Design review of an antibody Fv against a TipAS domain protein

The target is a bacterial TipAS antibiotic-recognition domain-containing protein, and the sequence used may be a single domain of it.

Target sequence: MHKLSKEYLAECVQALDIEQTDSLSSTDNWAHVNKTLVHQDWDILYKKLAEYVDETAVNNESVQALMKEHFEIACRFYIPSKKAYIGMAIFYNQNEDMKKFHNSYHPAMVEYLGDAIVYYADNNL

Starting Fv: VH: QVQLVQSGAEVKKPGSSVKVSCKASGGNSSYQADSWVRQAPGQGLEYLGYIIPIFDLTNYNEKFKGRVTITADKSTSTAYMELSSLRSEDTAVYYCARNTKDDDDPDTEVLVWGQGTMVTVSS VL: DVVMTQSPLSLPVTLGQPASISCRSSQSVADSSGTTELNWFQQRPGQSPRRLIYKASNRASGVPDRFSGSGSGTDFTLKISRVEAEDVGVYYCMQELFNPWTFGQGTKLEIK

The site is mostly helical. It combines hydrophobic residues (L24, W30, W42, F77, F91, M98, F101), a charged stretch (E96, D97, K99, K100) and a loop carrying P107 and A108.

Binder residues are marked HC for the heavy chain or LC for the light chain, and unmarked residues belong to the target. Numbering runs sequentially along each chain. Every structure and outcome here comes from computation, with none measured in an experiment. Each step is compared with the current lead, initially the starting Fv.

Step 1. HC F to I at position 55 in CDR-H2, with LC S to Y at position 32 in CDR-L1, is predicted to destabilize the complex. The phenylalanine lies against W30, W42, F77, F91 and M98, whereas isoleucine no longer reaches F77 or F91. LC Y32 keeps the backbone hydrogen bond to P107 and the contact with A108 but loses the hydrogen bond to E111. Poorer filling of the aromatic cluster is a plausible cause, though the two mutations are not separated. Neither is kept.

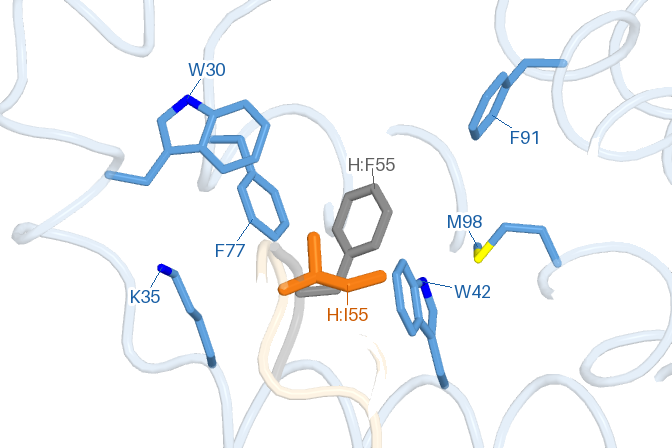
HC F to I at position 55, with the old side chain gray, the new one orange, and target residues including W30, W42, F77, F91 and M98 blue. Throughout, dashed lines are the polar contacts of just the one model drawn; the text goes by what most predictions agree on, which may be fewer bonds.

Step 2. HC N to Q at position 99 in CDR-H3 leaves predicted stability about the same. Asparagine only grazes E96, D97 and K100, and glutamine grazes E96 and K100. Neither amide appears to contribute much, and the current lead stays.

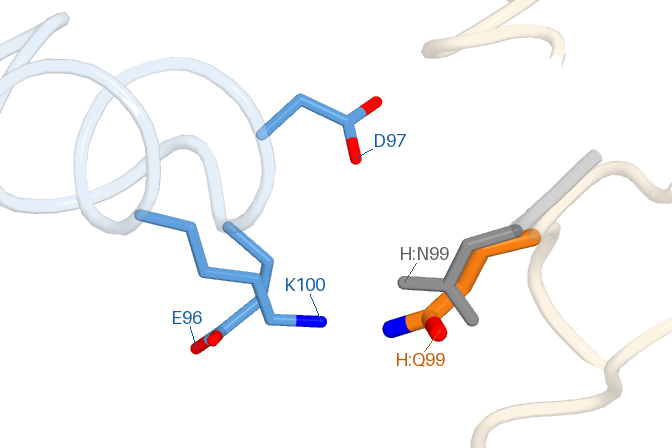
HC N to Q at position 99, with target E96, D97 and K100.

Step 3. Together, LC D to G at position 31 and LC E to R at position 37, both in CDR-L1, are predicted to destabilize the complex severely. In the current lead, LC D31 forms a salt bridge with K99, while LC E37 sits near the like-charged E96. The variant cannot be placed reliably, so its contacts are unknown. Losing the salt bridge, or bringing arginine near K99 and K100, may outweigh any relief of repulsion. The pair is dropped.

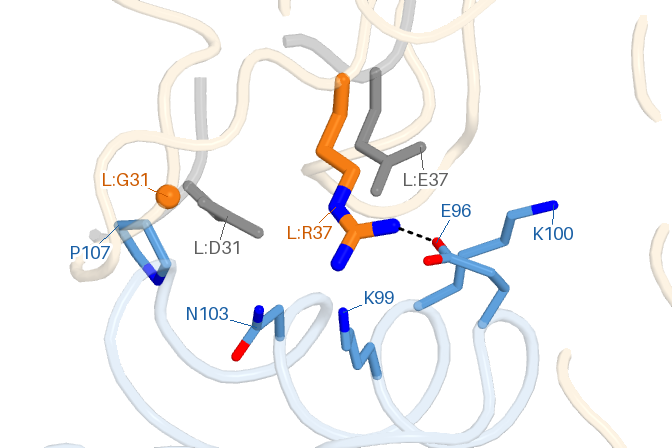
LC D to G at position 31 and E to R at position 37, with target E96, K99, K100, N103 and P107.

Step 4. HC Q to H at position 32 in CDR-H1 is predicted to destabilize the complex and is not retained. Both side chains make only marginal contact with D97, so the contacts do not explain the loss.

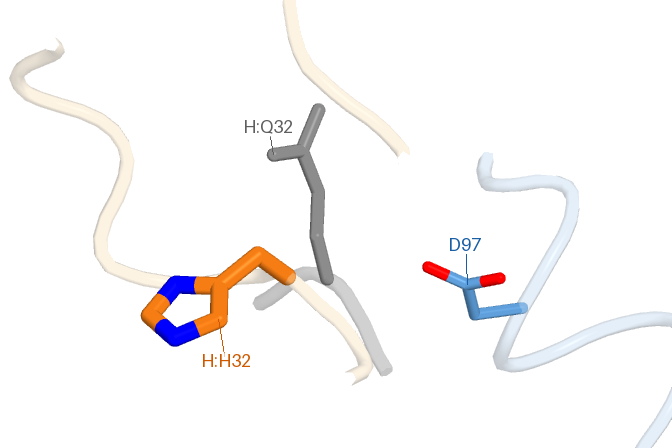
HC Q to H at position 32, beside target D97.

Step 5. Two CDR-H2 mutations, HC D to S at position 56 and HC L to Y at position 57, are predicted to destabilize the complex greatly. Beforehand, HC D56 rests against K35, and HC L57 against W42 and F101. Afterwards, no dependable binding arrangement emerges. Tyrosine may fit poorly in the leucine's space, and serine removes a negative charge beside a lysine, but their shares are unknown. Both are discarded.

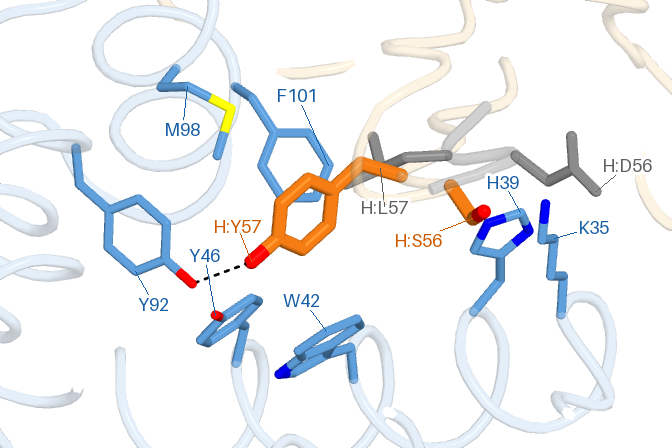
HC D to S at position 56 and L to Y at position 57, among target residues including K35, H39, W42 and F101.

Step 6. On its own, HC L to K at position 57 is predicted to destabilize the complex sharply. The leucine's packing with W42 and F101 gives way to a model too uncertain to interpret. This isolated mutation suggests that the aromatic surface needs a nonpolar partner and tolerates charge badly. Leucine stays.

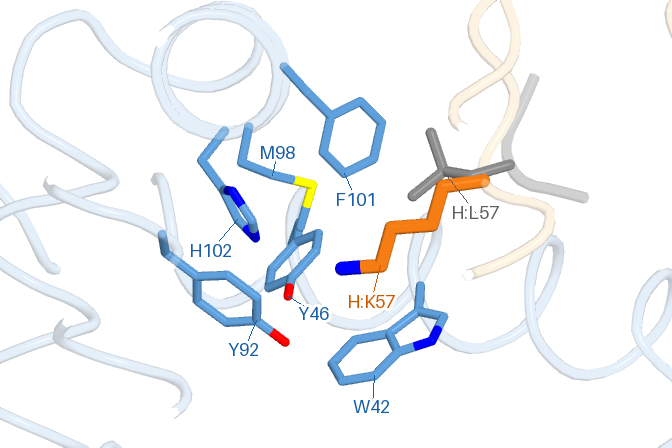
HC L to K at position 57, with target residues including W42, M98 and F101.

Step 7. LC S to G at position 32 is predicted to stabilize the complex. Glycine retains the backbone-to-backbone hydrogen bond with P107 while giving up the serine's contact with A108 and hydrogen bond to E111. Those losses do not explain a gain, though glycine's flexibility may let CDR-L1 meet the target loop with less strain. This variant becomes the current lead.

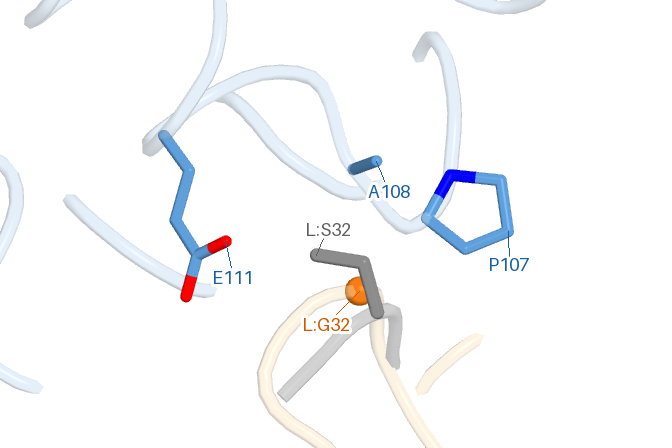
LC S to G at position 32, with target P107, A108 and E111.

Step 8. In CDR-H2, HC Y to L at position 50 is predicted to destabilize the complex. The tyrosine only brushes K100 and F101 in the current lead, and leucine makes no consistent contact. The ring may matter through that light touch or by supporting neighboring loops. Tyrosine is retained.

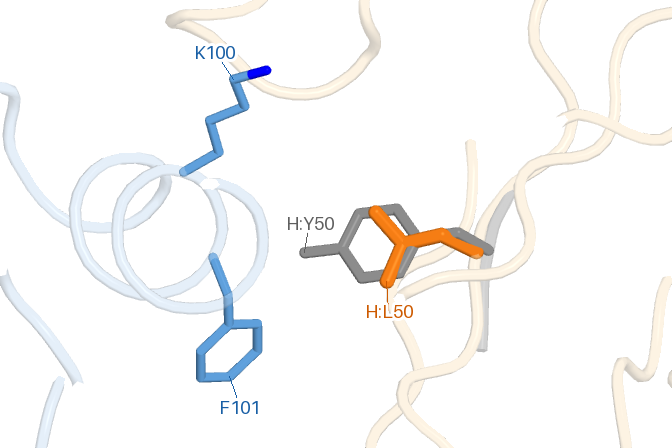
HC Y to L at position 50, near target K100 and F101.

Step 9. Combining HC T to S at position 58 in CDR-H2 with LC L to D at position 97 in CDR-L3 is predicted to destabilize the complex by a wide margin. The backbone hydrogen bond from HC T58 to H39 and the packing of LC L97 on P107 both vanish, and the Fv shifts. HC Y31 trades its hydrogen bond to Q20 for one to D17, while HC I54 loses its W30 contact and its backbone bond to K35. Aspartate is probably a poor partner for the nonpolar proline ring, although the serine could also contribute. Neither is carried forward.

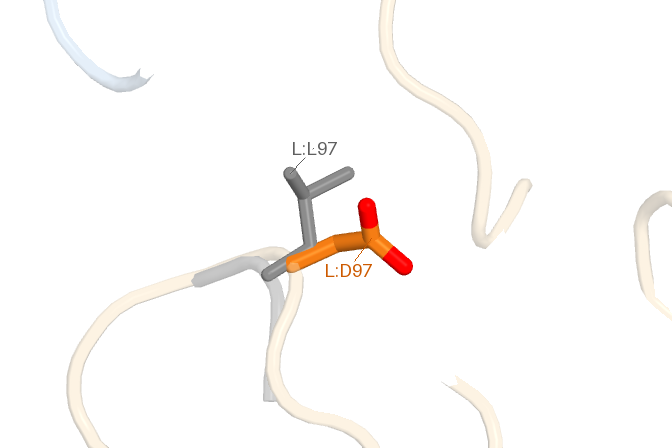
LC L to D at position 97, with the old binder superimposed on the new pose.

Step 10. HC L to D at position 57, paired with LC K to D at position 55 in CDR-L2, is predicted to destabilize the complex severely. The original residues supply packing against W42 and F101 and a salt bridge to E96, respectively. No trustworthy placement is found for the variant. Either mutation could hurt, since one would put a charge against aromatic rings and the other an acid opposite an acid. The current lead stands.

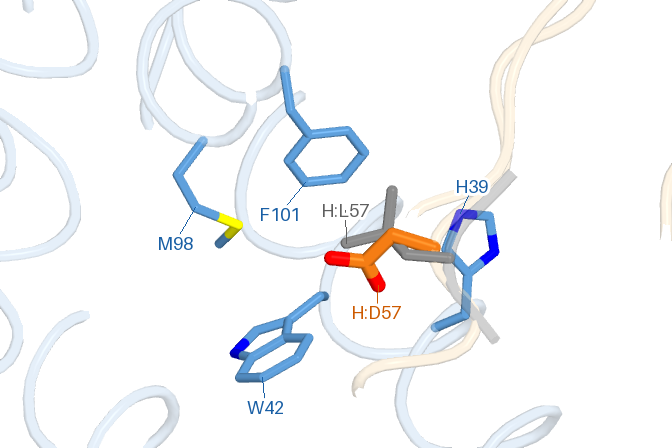
HC L to D at position 57, with target H39, W42, M98 and F101.

Step 11. LC E to L at position 37 in CDR-L1 and LC E to D at position 96 in CDR-L3 are jointly predicted to stabilize the complex. Leucine removes the negative charge near target E96 and lightly touches K100. The shorter LC D96 preserves both the packing and the salt bridge with K100, while HC Y31 stops packing against Q20. Less repulsion with the salt bridge intact is a reasonable explanation, but neither mutation can be credited alone. Both join the current lead.

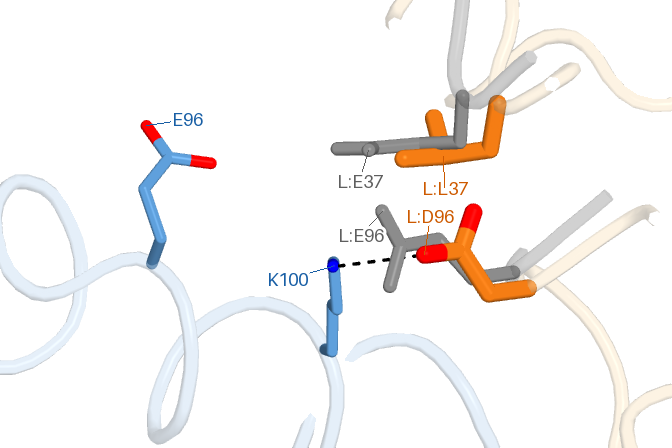
LC E to L at position 37 and E to D at position 96, with target E96 and K100.

Step 12. HC A to K at position 33 in CDR-H1 is predicted to destabilize the complex greatly. Alanine sits against D97 and makes a backbone hydrogen bond to it. Lysine keeps the packing and replaces that bond with a salt bridge, but also approaches the like-charged K100. HC Y31 loses its Q20 hydrogen bond and F91 contact, and HC I52 loses M98. New hydrogen bonds from HC Y31 to D97 and HC D56 to H39 apparently fail to compensate. The long side chain seems to disturb its neighbors, and alanine stays.

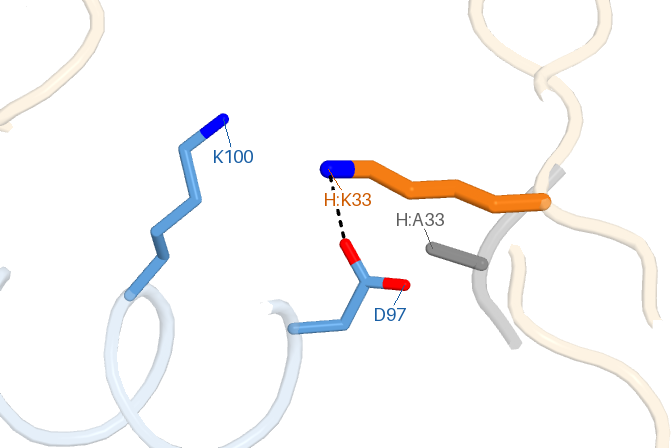
HC A to K at position 33, with target D97 and K100.

Step 13. Making HC I to L at position 54 in CDR-H2 alongside LC G to S at position 32 is predicted to destabilize the complex. Leucine keeps the contacts with L24 and W30 and the backbone bond to K35. Serine keeps the P107 bond and regains A108 and E111. Because it reverses step 7, serine is a likely contributor, though a cost from leucine's different branching cannot be excluded. Both are set aside.

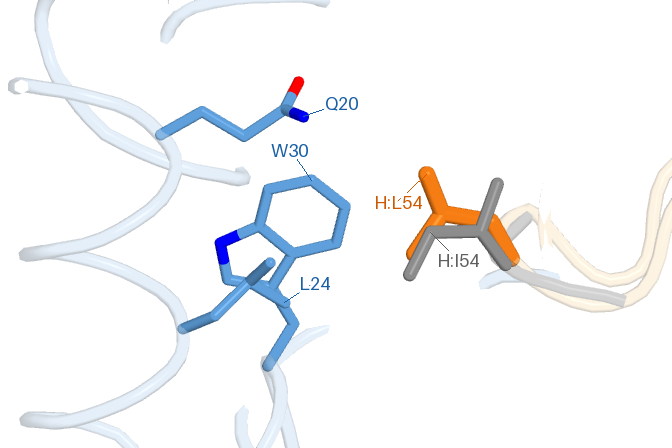
HC I to L at position 54, with target Q20, L24 and W30.

Step 14. HC T to I at position 58, with LC K to W at position 55, is predicted to destabilize the complex. Isoleucine maintains the backbone bond to H39 and adds packing there. Tryptophan lies against E96 but cannot form the lysine's salt bridge. The lost charge pair may outweigh the added contact, although neither mutation is tested alone. The current lead is unchanged.

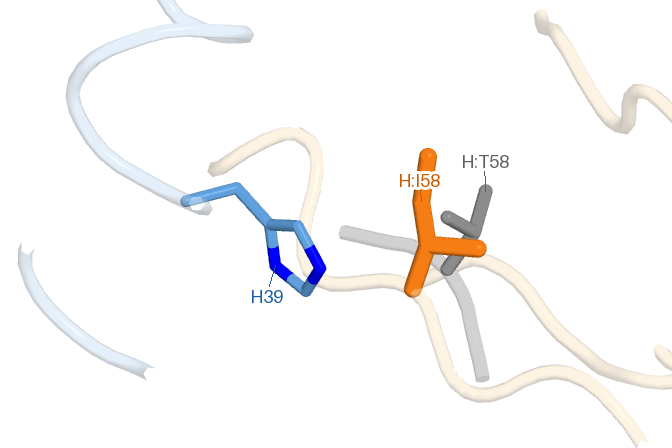
HC T to I at position 58, beside target H39.

The best design is the one from step 11, carrying LC S to G at position 32, LC E to L at position 37 and LC E to D at position 96. Its interface is modelled with confidence, and its complex is predicted to be far more stable than the starting one.

Final Fv: VH: QVQLVQSGAEVKKPGSSVKVSCKASGGNSSYQADSWVRQAPGQGLEYLGYIIPIFDLTNYNEKFKGRVTITADKSTSTAYMELSSLRSEDTAVYYCARNTKDDDDPDTEVLVWGQGTMVTVSS VL: DVVMTQSPLSLPVTLGQPASISCRSSQSVADGSGTTLLNWFQQRPGQSPRRLIYKASNRASGVPDRFSGSGSGTDFTLKISRVEAEDVGVYYCMQDLFNPWTFGQGTKLEIK

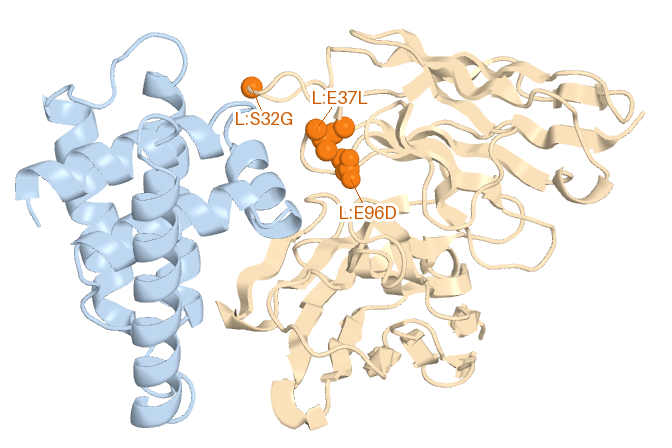
The whole final complex, with the target pale blue, the binder pale orange and the side chains that differ from the start as orange spheres.

The predictions favor a hydrophobic CDR-H2 against this target. HC I52 meets M98, HC I54 covers L24 and W30, the aromatic HC F55 reaches F77 and F91, and the aliphatic HC L57 lies against W42 and F101. Backbone hydrogen bonds to K35, H39 and D97 surround this core. HC Y31 links Q20, F91 and N95, and the models prefer a small residue at HC 33, glutamine over histidine at HC 32, and tyrosine over leucine at HC 50.

On the light chain, they favor matched charges: acids at LC 31 and LC 96 for K99 and K100, and lysine at LC 55 for E96. The best design also has an uncharged residue at LC 37, and meets P107 with glycine at LC 32 and the nonpolar LC L97 and LC F98. The predictions argue against charge at HC 57 and a long basic side chain at HC 33. On the weaker evidence of paired mutations, they also discourage shrinking HC F55, placing an acid at LC 97, and giving up the existing salt bridges.